The target was UPF0102 protein MBO_08302 from Moraxella.

Target sequence: MNTKATTKSIGDFYENRAVDWIESEHLTVIARNYNVPKVGEIDIVAKCIDALASGRIRKTLVFIEVRARKRGQFASSAESITTAKQYKIIHAAMHFLQEFDEFNEYDCRFDVIVFDYADGEDARGEWIKAAFLAC

Starting antibody Fv, heavy and light chains, each numbered sequentially along the chain as shown: VH: EVQLQQSGAELVRPGSSVKISCKGSGYTFTKRGINWVKQRPGQGLEWIGQILPGLNEINYNGKFKGKATLTADKSSSTAYMQLSSLTSEDSAVYFCASQKGVSIPYLDFWGQGTSVTVSS VL: DIVLTQSPASLTVSLGQRATISCRASESLYKDGDNQLHWYQQKPGQPPKLLIYRASTLQSGIPARFSGSGSRTDFTLTINPVEADDVATYYCQQSRKKPFTFGGGTKLEIK

Every structure and outcome below was computed, not measured: each verdict is a model's judgement of the interface, and no assay stands behind it.

What glutamine in place of heavy Glu57 did, basically, was boost predicted binding, and this candidate became the current lead. Residue 57 sits in CDR-H2, where the glutamate rested against the target's Ala31 and its side chain hydrogen-bonded to the backbone of the target's Arg32. Glutamine kept both contacts. It is nearly the same size but carries no charge, and the glutamate's charge had no partner among the modelled contacts, so losing it may have been the benefit. Light Lys31 also gained a salt bridge with the target's Glu23, away from the swap.

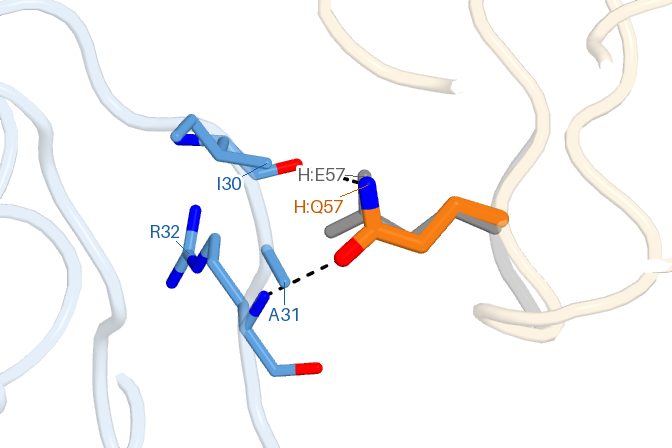
Heavy Glu57 (gray) and the glutamine in its place (orange), with target residues Ile30, Ala31 and Arg32 in blue. These views use one predicted model apiece and draw its polar contacts as dashes; the discussion ignores those that don't recur across predictions.

For valine in place of heavy Gly101, the model expected binding to fall, and steeply, so the current lead stayed as it was. Gly101 is in CDR-H3 and made only slight contact with the target's Glu102. The valine candidate came back without a placement that could be trusted, which leaves no new contacts to read. A plausible reason is bulk: glycine has no side chain, and this stretch of the loop may have no room for one.

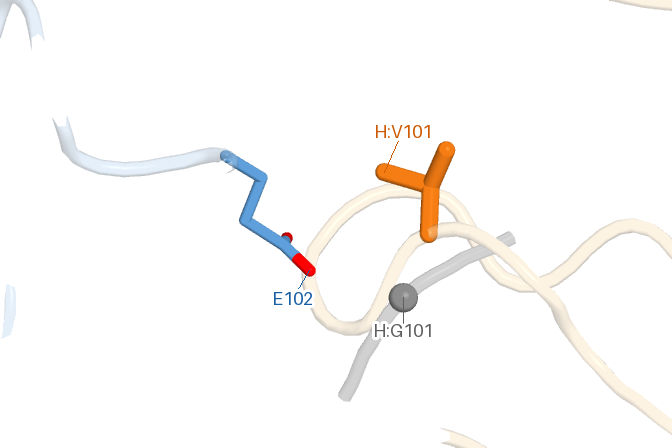
Heavy Gly101 replaced by valine, shown with target residue Glu102.

Asparagine in place of heavy Lys31 in the binder: predicted to be a far poorer binder than the current lead, which was kept. This CDR-H1 lysine lay at the edge of an acidic patch on the target, lightly touching Glu99, Asp101 and Glu102. The model could not settle on a reliable pose with asparagine. Asparagine is shorter and neutral, so the likely loss was a positive charge facing three negative ones.

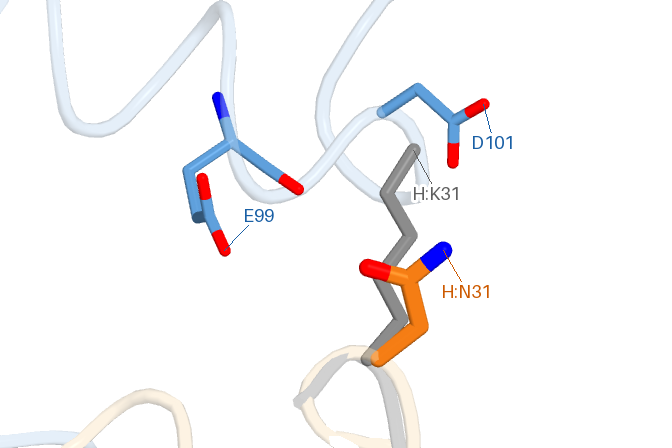
Heavy Lys31 replaced by asparagine, with the variant laid onto the earlier design's pose, near target residues Glu99 and Asp101.

Once arginine was introduced in place of heavy Gly101, the predicted interaction between binder and target weakened greatly, and the swap was dropped. Here there was a pose to examine. The arginine lay against the target's Glu102, yet the neighboring contacts rearranged. Heavy Leu55 lost the target's Tyr34, heavy Gln57 lost its hydrogen bond to the Arg32 backbone, and heavy Ser103 came away from Ile30. In partial exchange, Leu55 and Asn56 formed new hydrogen bonds to the Arg32 backbone, and Gln57 reached Ile30. An opposite charge beside Glu102 evidently did not make up for the change, which again fits a position that tolerates little bulk.

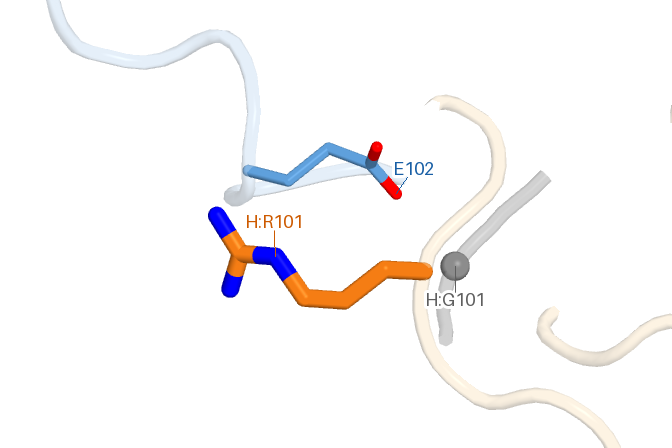
Heavy Gly101 replaced by arginine, shown with target residue Glu102.

Against the target, the variant with glycine in place of heavy Leu55 and threonine in place of light Gly33 was predicted to perform worse than the current lead, which remained in place. Heavy Leu55, in CDR-H2, had been nestled among the target's Ala31, Tyr34, Phe96 and Phe100; glycine held none of them. In CDR-L1, light Gly33 had only brushed Ile49, while threonine reached Ile57. Elsewhere, heavy Pro53 picked up Phe100, heavy Ser103 traded Ile30 for Lys47, and light Asp32 lost its hydrogen bond to Thr28. The emptied greasy contact is the likelier cause, but the two swaps were made together and cannot be separated here.

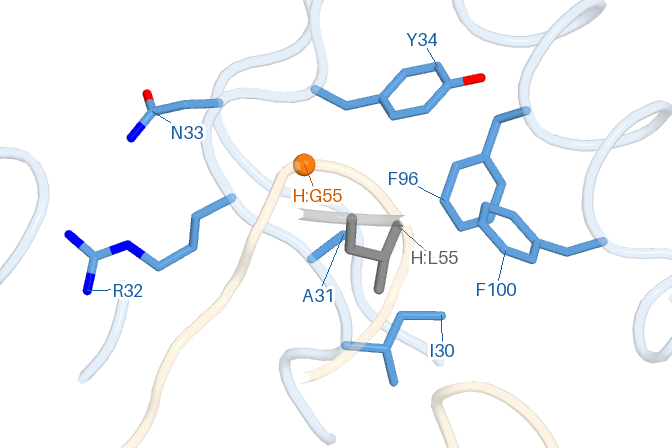
Heavy Leu55 replaced by glycine, with target residues Ile30, Ala31, Arg32, Asn33, Tyr34, Phe96 and Phe100.

What asparagine in place of heavy Ser103 did, basically, was reduce predicted binding by a wide margin, so serine stayed. Ser103 is in CDR-H3. It touched the target's Ile30 and Phe103, its backbone hydrogen-bonded to Lys47 and Glu102, and its side chain also bonded to Glu102. Asparagine's side chain bonded instead to Lys47 and Tyr106, and it kept Phe103 and the backbone bond to Glu102 but gave up Ile30. On the light chain, Lys31 lost its salt bridge with Glu23 and Asp32 its hydrogen bond to Thr28. Polar contacts were exchanged more than removed, so the contacts alone do not account for so large a drop.

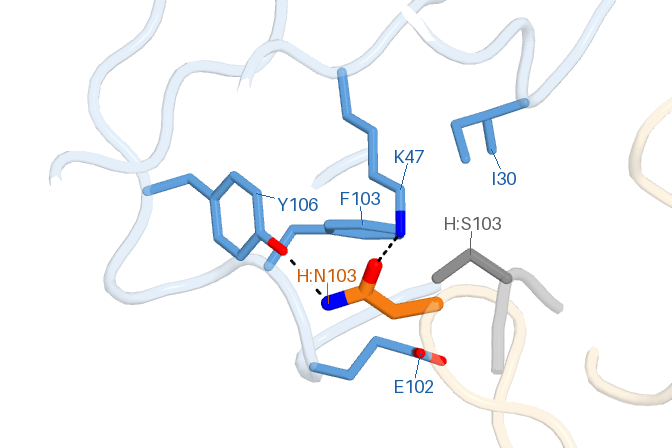
Heavy Ser103 replaced by asparagine, with target residues Ile30, Lys47, Glu102, Phe103 and Tyr106.

For tyrosine in place of heavy Val102 together with histidine in place of light Gly33, the model expected binding to fall sharply, and neither swap was carried forward. Val102, in CDR-H3, had sat against the target's Phe100 and Phe103 while its backbone hydrogen-bonded to Glu102. Tyrosine kept Phe100 and the backbone bond but lost Phe103. The histidine gained contact with Ile49, Ala51 and Ile57, and heavy Ser103 lost Ile30. Tyrosine may simply be too large for the place valine filled, though the pairing leaves the blame unassigned.

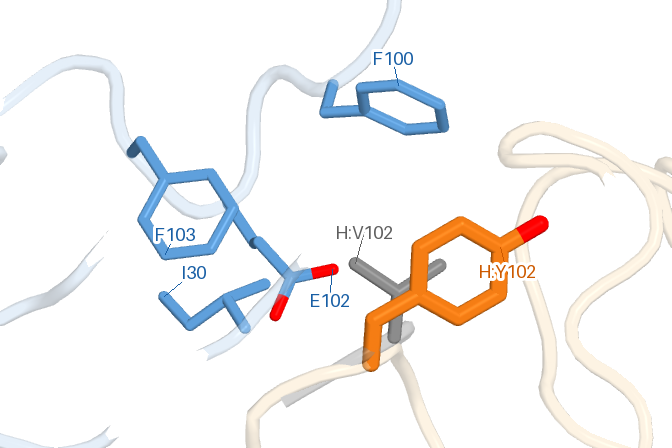
Heavy Val102 replaced by tyrosine, with target residues Ile30, Phe100, Glu102 and Phe103.

Threonine in place of light Asp32 in the binder: predicted to be a far poorer binder than the current lead, which went on unchanged. Asp32, in CDR-L1, made a salt bridge with the target's Lys47, hydrogen-bonded to Thr28 and rested against Ile49. With threonine the model gave no dependable pose, so no replacement contacts can be described. Threonine is polar but uncharged, and the probable cost was the negative charge that had answered Lys47.

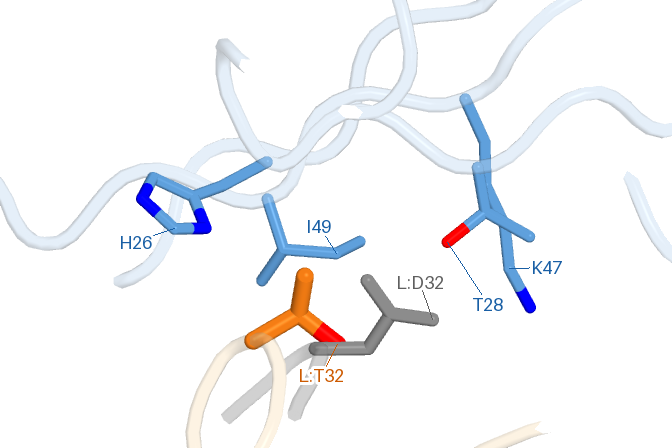
Light Asp32 replaced by threonine, with the variant laid onto the earlier design's pose, near target residues His26, Thr28, Lys47 and Ile49.

Once arginine was introduced in place of heavy Lys31 and phenylalanine in place of light Gly33, the predicted interaction persisted about as before, and the current lead was retained. Arginine made a salt bridge with the target's Asp101 and a hydrogen bond to the backbone of Glu99, where lysine had made only light contact. Phenylalanine covered Ile49, Asp50, Ala51 and Ile57. Against that, light Lys31 lost its salt bridge with Glu23 and its contact with Thr28, and light Asp32 lost its hydrogen bond to Thr28. Gains and losses may have roughly cancelled.

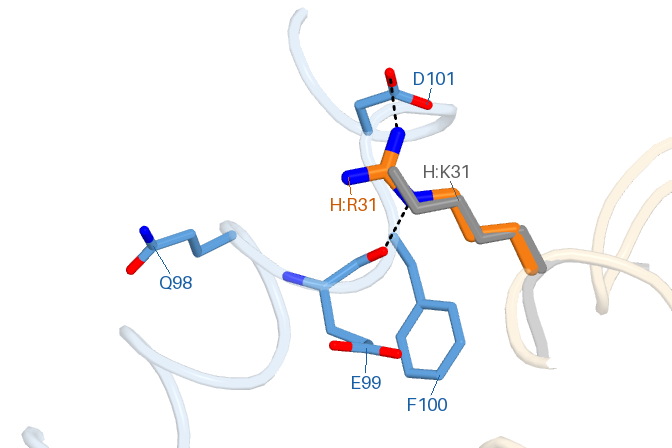
Heavy Lys31 replaced by arginine, with target residues Gln98, Glu99, Phe100 and Asp101.

Against the target, the variant with alanine in place of heavy Gly54 was predicted to perform far worse than the current lead, so glycine was kept. Gly54, in CDR-H2, lightly touched the target's Tyr34 and Phe100. Alanine sat more firmly against Phe100, and heavy Ile104 gained Glu102. However, heavy Gln57 lost Ala31, heavy Ser103 lost Ile30, and light Lys31 lost its salt bridge with Glu23. The added methyl group is small, but it may have been enough to disturb a tightly fitted loop.

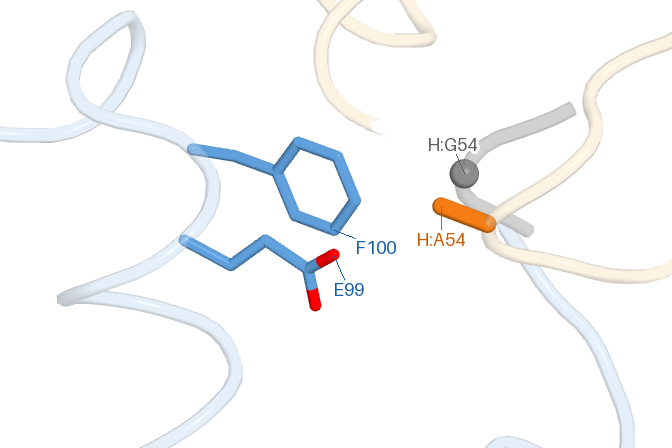
Heavy Gly54 replaced by alanine, with target residues Glu99 and Phe100.

What leucine in place of light Gly33 did, basically, was boost predicted binding, and this candidate became the current lead. Glycine had only grazed the target's Ile49. Leucine lay across Ile49, Asp50, Ala51 and Ile57, at the cost of light Asp32's hydrogen bond to Thr28. A nonpolar side chain against a largely nonpolar patch is the probable source of the gain, and here the swap was made alone.

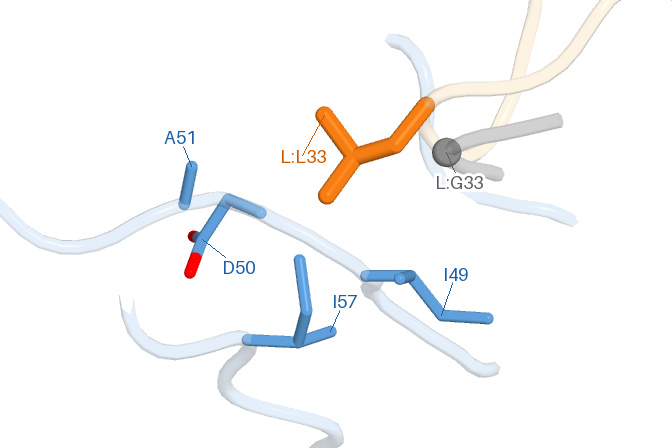
Light Gly33 replaced by leucine, with target residues Ile49, Asp50, Ala51 and Ile57.

For arginine in place of heavy Lys31, this time on its own, the model expected binding to hold about level, and the current lead kept its lysine. That lysine now made a salt bridge with the target's Asp101. Arginine preserved it and added a hydrogen bond to the Glu99 backbone. Both side chains are positively charged, which probably matters more here than the extra bond.

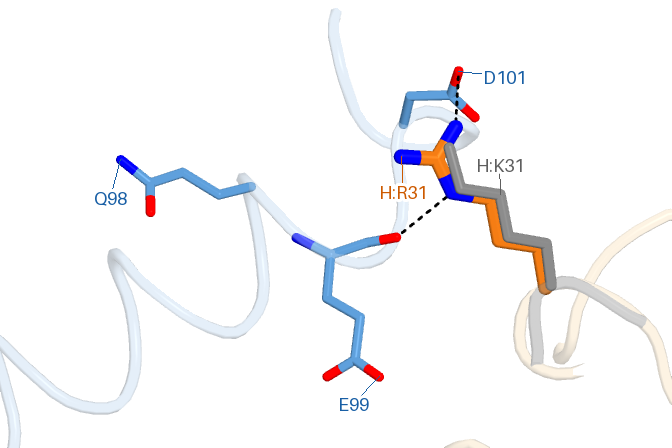
Heavy Lys31 replaced by arginine in the design carrying light Leu33, with target residues Gln98, Glu99 and Asp101.

Valine in place of light Leu29 in the binder: predicted to be about on par with the current lead, which was left alone. Residue 29 is in CDR-L1 but had no lasting contact with the target, before or after. Light Asp32 regained its hydrogen bond to Thr28, with no clear effect on the outcome. Exchanging one nonpolar side chain for a slightly smaller one, away from the target, plausibly changed little.

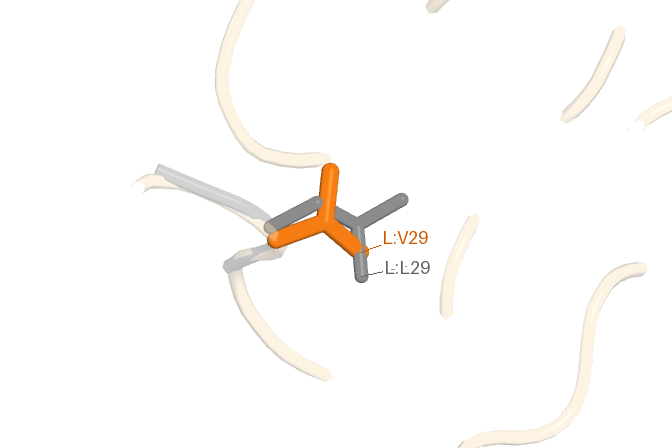
Light Leu29 replaced by valine, with no target residue close enough to be drawn.

Once aspartate was introduced in place of heavy Ser103 and phenylalanine in place of heavy Pro105, the predicted interaction strengthened, and both swaps entered the current lead. Aspartate kept serine's contacts with the target's Ile30, Lys47 and Phe103 and its backbone bond to Glu102. It gave up the side-chain bond to Glu102 and the backbone bond to Lys47, but formed a salt bridge with Lys47. Residue 105, also in CDR-H3, touched nothing on the target either way. Heavy Ile104 gained Glu102, while Leu55 lost Ile30, light Lys31 lost Glu23 and light Leu33 lost Asp50. The new charge pair is a reasonable explanation, but phenylalanine's share is unknown.

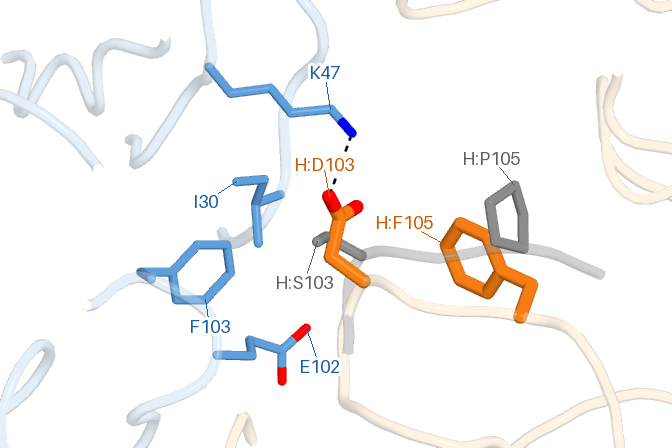
Heavy Ser103 replaced by aspartate and heavy Pro105 by phenylalanine, with target residues Ile30, Lys47, Glu102 and Phe103.

That candidate was the best overall, predicted to be far better than the starting design. It carried heavy Gln57, Asp103 and Phe105 and light Leu33.

Final design, heavy and light chains: VH: EVQLQQSGAELVRPGSSVKISCKGSGYTFTKRGINWVKQRPGQGLEWIGQILPGLNQINYNGKFKGKATLTADKSSSTAYMQLSSLTSEDSAVYFCASQKGVDIFYLDFWGQGTSVTVSS VL: DIVLTQSPASLTVSLGQRATISCRASESLYKDLDNQLHWYQQKPGQPPKLLIYRASTLQSGIPARFSGSGSRTDFTLTINPVEADDVATYYCQQSRKKPFTFGGGTKLEIK

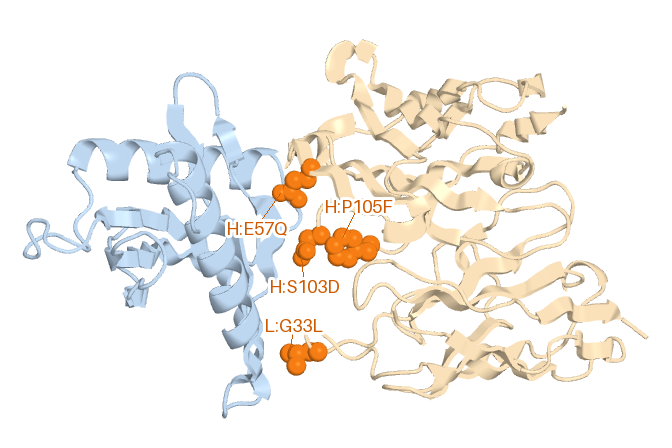
The whole final complex, target in pale blue and binder in pale orange, with the side chains that differ from the start as orange spheres.

Taken together, the predictions favored a binder that met this target with a greasy center and well-placed charges. Heavy Leu55 and Val102 covered the target's Ala31, Tyr34, Phe100 and Phe103. Both were best left as medium-sized nonpolar residues, although each was tested only alongside a second swap. Light residue 33 favored leucine against Ile49 and Ile57. Phenylalanine there, paired with a heavy-chain swap, gained nothing overall, and threonine and histidine appeared only in weaker pairs.

Charge had to match its surroundings. Heavy residue 31 favored a positive side chain facing Asp101, with lysine and arginine about equal and asparagine much worse. Lys47 favored negative partners: light Asp32, which threonine could not replace, and probably heavy Asp103, though that swap arrived with Phe105. Asparagine at heavy 103 was strongly disfavored. At heavy 57, neutral glutamine was preferred to glutamate while holding the same bond to the Arg32 backbone.

The predictions also advised against adding bulk at heavy Gly54 or Gly101, where every side chain tried brought a large loss, even when it gained a contact of its own. New contacts were therefore a poor guide by themselves; what the neighboring residues lost deserved equal attention.